The target is a sulfhydryl oxidase from pithoviruses.

Target sequence: MCDPISTDPKKFGCGVWFSIHMLARNCKKDSDEDNFISFMNMISQTIPCKRCREHCVRFMETHKMENFKGLIDNFGNRIGLFKWSVSIHNSVNLRLGKPLVNMSDAYMIYDADIMCQDKCGTD

Starting antibody Fv, with its heavy (H:) and light (L:) chains each numbered sequentially: VH: QVQLVQSGGGVVQPRRSLRLSCAASGFTLSDYHIHWVRQAPGKGLEWVAVIMKGKGYAYYADSVKGRFTVSRDNSKNTLYLQMNSLRAEDTSVYYCARLPYPFFLDDEDDEHDGTWGQGTLVTVSS VL: QPVLTQPPSASGSPGQRVTISCSGSSSDIAPLAINWYQQLPGTAPKLLIYSNNKRPSGVPDRFSGSKSGTSASLAISGLQSEDEAVYYCAAWDDITLVEQVFGGGTKLTVL

Co-folded model of the target and the binder:
């Protein structure tokens, strides 16, 4: 888990990834997807690691988020941008030699039902 | 020069085991992802497995998962494919290879990405 | 996981230009970067094109790649008899990026 006070790039990156995945996981309509794409464009400019920013920009050029909009899972949820978010994360981990995550594990890790509701940041 | 030199292979009965070797020269094996790709006689290319750079996490095609294991001996700069519980459909020429990734940065484009070993035939026959 | 479809064969005469296509089912190929491999008879595959249109060192500029929407193409200009080979397109799995998926291959005959 990320230390919320830390400005360490490794801990900041962990918090940014969590936010990316949870926001992508919770897209429910076209405007949510458009907002996520805007968020990712801003994030790609502000990640503290220059190599990470360059990698993200390159991945976004070769794997366009608009091609993932509107994709529906077996339960009727919009999951295309969540798939994209897992893919960009795996692309970074592949470059770094870190473990990769398949979709079934990603669904378990970023389960929206266990996401904080009203009392985030209290314990 | 940059090379992947393969050894091992041969004829083996079903349900038996065989180990293939892939020795690297001109580069350090653990700095790169190295893939195994196979080709059944008269057929196309099929990805089999990868061992990742660094700590060497490994991933496998569903068709070989649980039966095949990739490992690396860094002191010998050599990659191994351990093939257990072999089946007739495993009959193929097996290649080790460095494969290019499109999302790596241009200064990470290594001119040696795309280096393949010469191939090793494995025949699984009763 | 993408499915890559190639014509099983192609042909051309020496000096001509030939194009080999690679298409994905629906929109599978649109987000992917395509590699092209040449396999001469009895040899290992050789990388011709990576990232849709980049040539590794030592590959002549008469080999070129392109991608438009759901289709990618390998073009060979100034066709030579030694270009007779099987050509494979390939892409990475779109989620884990660990598996390279290959097309079925196109056997090019030089007439």
């Amino acid at each position: 888990m990320c230390d919320p006070i830390s400005t360490d790039p490794k801990k900041f990156g962990c918090g940014v990834w969590f936010s990316i995945h949870m926001l992508a996981r919770n897209c429910k309509k076209d405007s949510d997807e458009d907002n996520f794409i805007s968020f990712m464009n801003m994030i790609s400019q502000t990640i503290p690691c220059k190599r990470c920013r360059e990698h993200c920009v390159r991945f976004m050029e070769t794997h366009k988020m608009e091609n993932f909009k509107g994709l529906i899972d077996n339960f009727g949820n919009r999951i295309g941008l969540f798939k994209w978010s897992v893919s960009i994360h795996n692309s970074v981990n592949l470059r770094l030699g870190k473990p990769l995550v398949n979709m079934s594990d990603a669904y378990m890790i970023y389960d929206a039902d266990i996401m904080c509701q009203d009392k985030c940041g209290t314990d | 020069q940059v090379q992947l030199v393969q050894s091992g292979g041969g004829v083996v009965q079903p349900r038996r085991s065989l180990r293939l070797s892939c020795a690297a020269s001109g580069f350090t094996l653990s700095d790169y992802h190295i893939h195994w790709v196979r080709q059944a006689p008269g057929k196309g290319l099929e990805w089999v497995a990868v061992i990742m750079k660094g700590k060497g996490y490994a991933y496998y095609a569903d068709s070989v998962k649980g039966r095949f294991t990739v490992s690396r001996d860094n002191s010998k700069n050599t990659l191994y494919l351990q093939m257990n519980s072999l089946r007739a459909e495993d009959t193929s020429v097996y290649y080790c290879a460095r494969l290019p990734y499109p999302f790596f940065l241009d200064d990470e484009d290594d001119e040696h990405d795309g280096t393949w070993g010469q191939g090793t035939l494995v025949t699984v026959s009763s | 996981q993408p499915v890559l479809t190639q014509p099983p064969s192609a042909s051309g005469s020496p000096g001509q230009r030939v194009t080999i296509s690679c298409s994905g089912s629906s929109s599978d190929i649109a987000p992917l970067a395509i590699n092209w491999y040449q396999q001469l008879p009895g040899t290992a595959p050789k990388l011709l094109i990576y990232s849709n249109n980049k040539r590794p060192s030592g590959v002549p500029d008469r080999f070129s790649g392109s991608k438009s929407g759901t289709s990618a193409s390998l073009a060979i200009s100034g066709l030579q008899s030694e270009d007779e080979a099987v050509y494979y397109c390939a892409a990475w799995d779109d989620i884990t990026l660990v598996e390279q998926v290959f097309g079925g291959g196109t056997k090019l005959t030089v007439l």

All structures and binding effects described here are computed rather than measured.

Do L:Ile95Val and L:Leu97Gly together tend to improve or spoil binding to the target?

Prediction: Neither, it seems, so the starting design remains the parent, the best design so far. In CDR-L3, L:Val95 keeps isoleucine's contacts with the target's Lys83, Met103 and Asn90, and adds Asn102. Glycine, lacking a side chain, gives up leucine's packing against Asn90 and Ser91, while L:Asp94 gains a salt bridge to Lys83. Gains and losses may cancel.

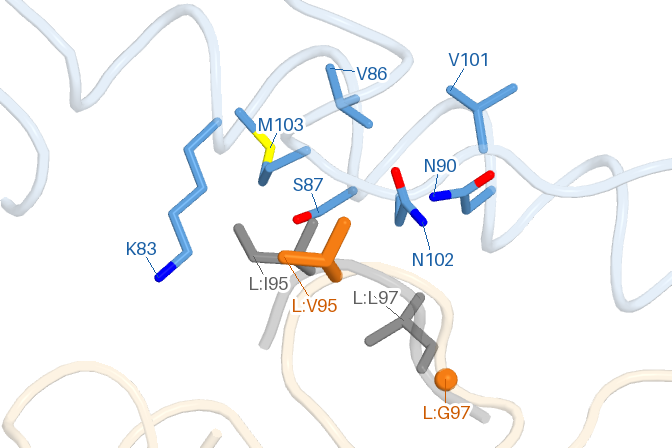
L:Ile95Val and L:Leu97Gly near the target's Lys83, Asn90 and Met103, with old side chains gray, new ones orange and target residues blue. These views use one predicted model apiece and draw its polar contacts as dashes; the text goes by what most predictions agree on, which may be fewer bonds.

Does H:His112Tyr affect how the antibody binds?

Prediction: It doesn't appear to, and the parent stays. Neither histidine nor tyrosine makes lasting contact with the target from this CDR-H3 position, which probably explains the indifference.

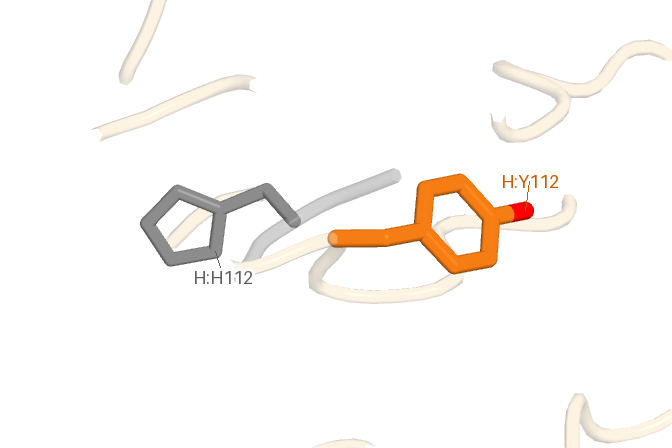
H:His112Tyr, with the old binder laid onto the new pose and no target residue near enough to draw.

Do L:Pro31Thr and L:Ile95Val damage binding?

Prediction: They don't; binding improves, and this variant becomes the parent. In CDR-L1, threonine rests against the target's Phe68 just as proline did. L:Val95 keeps isoleucine's contacts and adds the hydrophobic Val86, and the salt bridge from L:Asp94 to Lys83 reappears. The smaller side chain may let CDR-L3 settle more comfortably, but neither substitution can claim the credit alone.

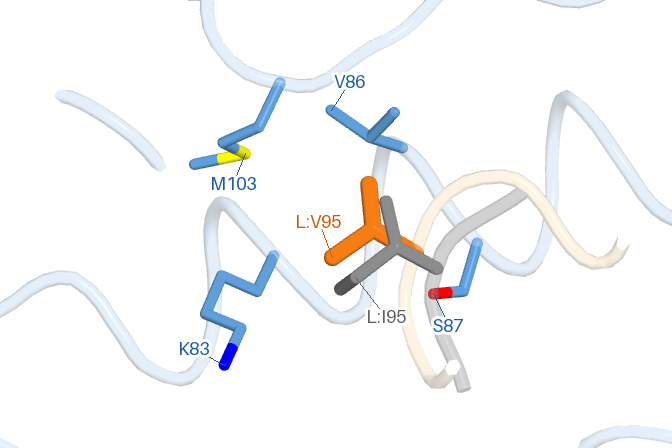
L:Ile95Val beside the target's Lys83, Val86, Ser87 and Met103.

True or false: a variant with H:Tyr59Phe and L:Val95Ala binds about as well as the parent?

Prediction: False; it binds worse and is dropped. In CDR-H2, phenylalanine still leans on the target's Leu100 but lacks the hydroxyl that bonded to its backbone. Alanine keeps Met103 and makes backbone hydrogen bonds to Ser87 and Asn90, yet no longer reaches Lys83 or Val86. Either loss could be responsible.

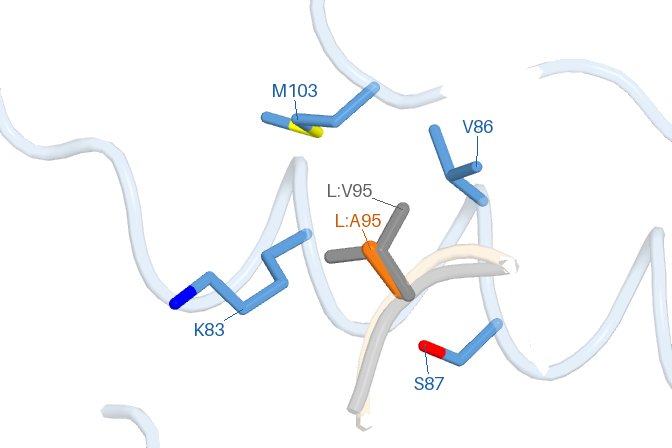
L:Val95Ala with the target's Lys83, Val86, Ser87 and Met103.

Does a variant with L:Asp94Asn and L:Leu97Lys hold the target more tightly?

Prediction: Seemingly not; its grip loosens greatly, and the parent stands. Asparagine hydrogen-bonds to the target's Ser87 and Asn90 but, being neutral, forfeits the Lys83 salt bridge. Lysine abandons leucine's place against Asn90, Ser91 and Leu94 and only grazes Leu100. That uncharged stretch of helix may be a poor home for a positive charge.

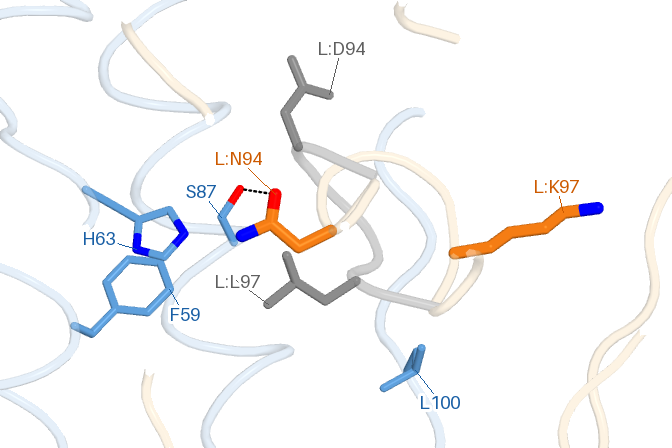
L:Leu97Lys and L:Asp94Asn with the target's Phe59, His63, Ser87 and Leu100, the old binder laid onto the new pose.

With H:Tyr57Asp and L:Val98Thr, is binding tightened or loosened?

Prediction: Loosened, by the look of it, so neither is kept. The CDR-H2 tyrosine lay against Lys98 and Pro99 in a target loop, whereas the short aspartate just brushes Pro99 and forms no salt bridge with the lysine. L:Thr98 still meets Leu100, though with a more polar surface than valine. The lost ring is the likelier cause, but the pair cannot be separated.

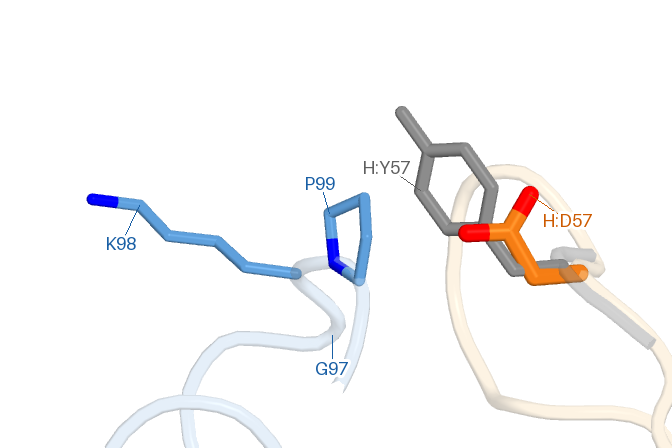
H:Tyr57Asp next to the target's Gly97, Lys98 and Pro99.

Does H:Tyr59Asp tend to improve or spoil binding?

Prediction: It tends to spoil it, and the parent is unchanged. Tyrosine both covered the target's Leu100 and hydrogen-bonded to its backbone; aspartate holds no steady contact at all. This lone substitution shows that the position matters, probably because it takes a long ring with a hydroxyl tip to do both jobs.

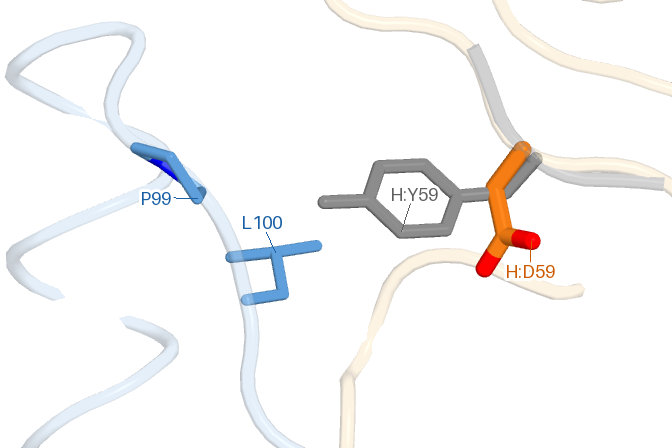
H:Tyr59Asp with the target's Pro99 and Leu100.

Do H:Lys53Ser and H:Phe103Thr affect binding?

Prediction: They seem to: binding weakens sharply, and both are discarded. The CDR-H2 lysine ran along the target's Arg95, Leu96 and Gly97, bonding to the Arg95 backbone; serine scarcely reaches Gly97. The CDR-H3 phenylalanine nestled among Phe59, His63, Ser91 and Leu94, all of which threonine loses. Shortening both side chains likely removes two anchors at once.

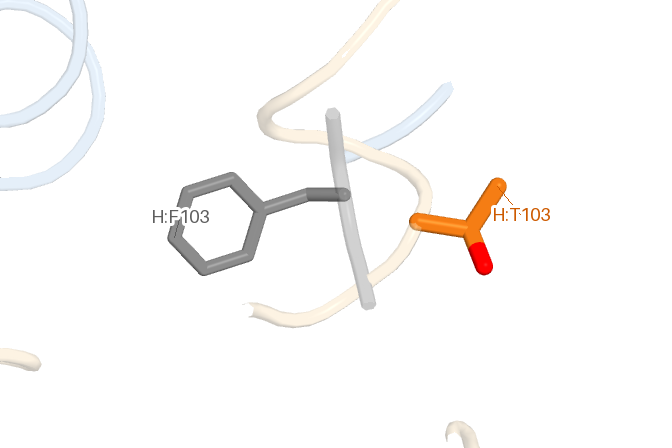
H:Phe103Thr, with the old binder laid onto the new pose and no target residue within drawing range.

Do H:Phe103Ser and L:Val95Leu damage binding?

Prediction: They do; binding suffers badly, so the parent holds. Serine leaves the phenylalanine's site and merely skims the target's Arg58. Neighbouring H:Phe104 moves over to Arg58, Phe59 and His63, at the expense of Leu94 and Arg95. L:Leu95 loses Val86 but keeps valine's other contacts. Both variants lacking H:Phe103 fare much worse, which points to that ring, although each carries a second change.

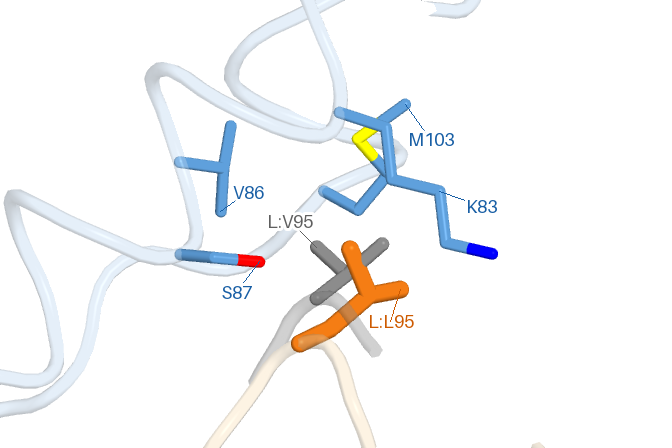
L:Val95Leu among the target's Lys83, Val86, Ser87 and Met103.

True or false: a variant with L:Asp94Tyr and L:Thr96Met binds about as well as the parent?

Prediction: True, about equally, so the parent is retained. Tyrosine trades the salt bridge to the target's Lys83 for packing along Ser87, Asn90, Ser91 and Leu94. Methionine touches Met103 where threonine touched Asn102, and the whole pose shifts. The salt bridge thus looks dispensable, perhaps because new packing makes up for it.

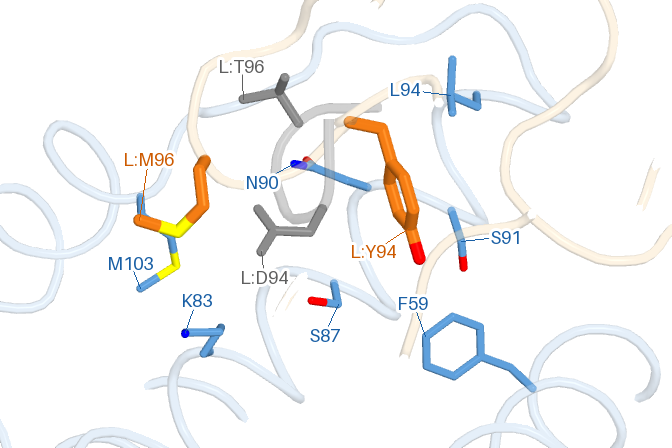
L:Asp94Tyr and L:Thr96Met with the target's Lys83, Ser87, Asn90, Leu94 and Met103, the old binder laid onto the new pose.

Does a variant with H:Tyr101Asp and H:Asp107Glu hold on more tightly?

Prediction: Seemingly not; its grip loosens, and it is set aside. In CDR-H3, H:Asp101 loses tyrosine's contact with the target's Leu94, a greasy partner ill suited to a carboxylate. H:Glu107 switches salt bridges from Arg51 to Arg58. H:Phe104 also slips off Leu94, so poorer coverage of that leucine is a plausible cause.

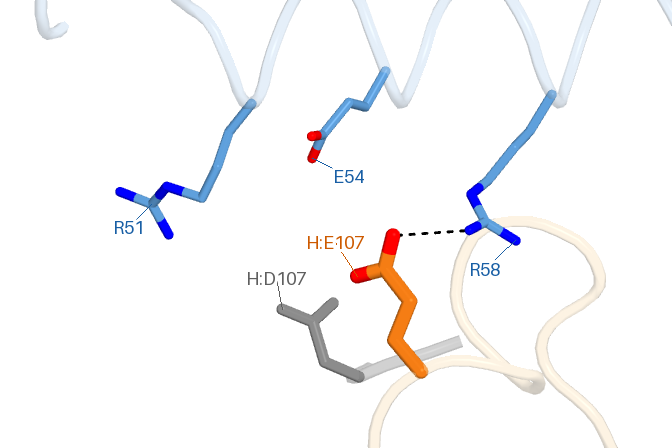
H:Asp107Glu near the target's Arg51, Glu54 and Arg58.

With H:His33Asn and L:Thr31Pro, is binding tightened or loosened?

Prediction: Loosened, it appears, and the parent stays. The CDR-H1 histidine pressed against the target's Leu94 and hydrogen-bonded to its backbone, while asparagine makes only glancing contact. H:Tyr101 and H:Phe103 lose Leu94 too. The restored proline keeps Phe68 and adds a backbone hydrogen bond to His63, so the contacts cast more suspicion on the heavy-chain change.

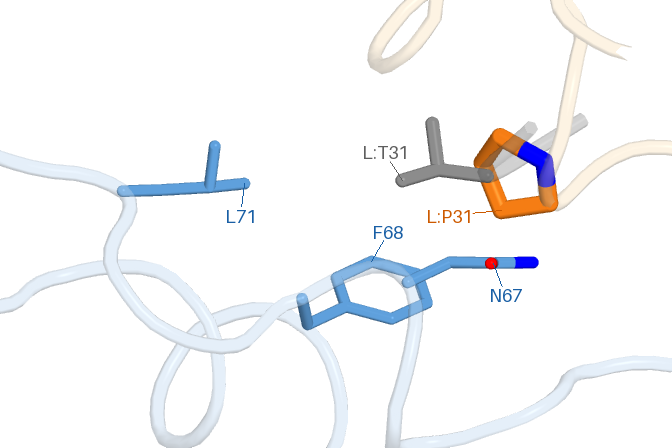
L:Thr31Pro beside the target's Asn67, Phe68 and Leu71.

Does L:Leu97Tyr tend to improve or spoil binding?

Prediction: It tends to improve it, making this variant the new parent. Leucine touched the target's Asn90, Ser91 and Leu94; tyrosine keeps Ser91 and reaches Phe59 and Ser87 instead. A polar-tipped ring plausibly suits this mix of aromatic and hydroxyl neighbours. H:Tyr101 also gains a hydrogen bond to the Arg95 backbone, so part of the benefit may be indirect.

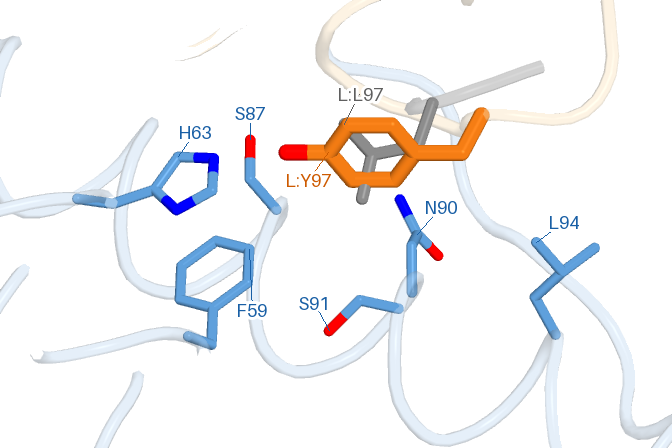
L:Leu97Tyr among the target's Phe59, Ser87, Asn90, Ser91 and Leu94.

Does H:His33Ile affect binding?

Prediction: It seems to: binding weakens drastically, and the substitution is rejected. Isoleucine still sits against the target's Leu94, but its side chain cannot hydrogen-bond to the backbone there. The salt bridge from L:Asp94 to Lys83 also disappears. Given the asparagine variant too, this position appears to need histidine's combination of shape and a well-placed hydrogen bond.

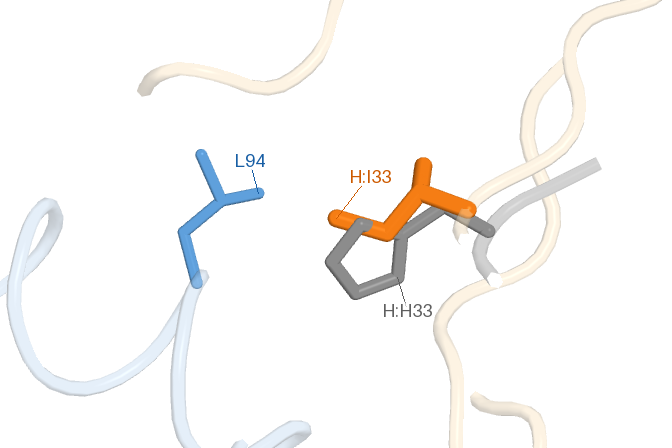
H:His33Ile against the target's Leu94.

The best design overall carries L:Pro31Thr, L:Ile95Val and L:Leu97Tyr. It is predicted to bind better than the starting antibody, with a confidently modelled interface.

Its sequence: VH: QVQLVQSGGGVVQPRRSLRLSCAASGFTLSDYHIHWVRQAPGKGLEWVAVIMKGKGYAYYADSVKGRFTVSRDNSKNTLYLQMNSLRAEDTSVYYCARLPYPFFLDDEDDEHDGTWGQGTLVTVSS VL: QPVLTQPPSASGSPGQRVTISCSGSSSDIATLAINWYQQLPGTAPKLLIYSNNKRPSGVPDRFSGSKSGTSASLAISGLQSEDEAVYYCAAWDDVTYVEQVFGGGTKLTVL

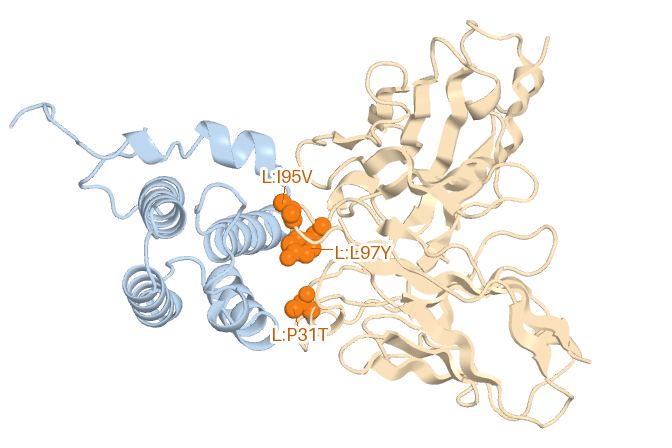
The whole final complex, with the target pale blue, the binder pale orange and side chains that differ from the start as orange spheres.

The predictions favor a binder that surrounds the target's Leu94 and hydrogen-bonds to the backbone from there to Leu100. The clearest preferences are histidine at H:33, tyrosine at H:59 and tyrosine at L:97, each supported by a single substitution. Paired changes suggest keeping aromatic rings at H:57, H:101 and especially H:103, a long lysine at H:53, and a medium-sized hydrophobe such as valine at L:95. Acidic residues at H:107, H:108 and L:94 complement the target's Arg51, Arg95 and Lys83, though the last of these pairings seems replaceable.

What the predictions disfavor is swapping those rings for small polar or acidic side chains, giving up hydrogen bonds to the target's backbone for hydrophobic contact alone, and probably placing a positive charge at L:97.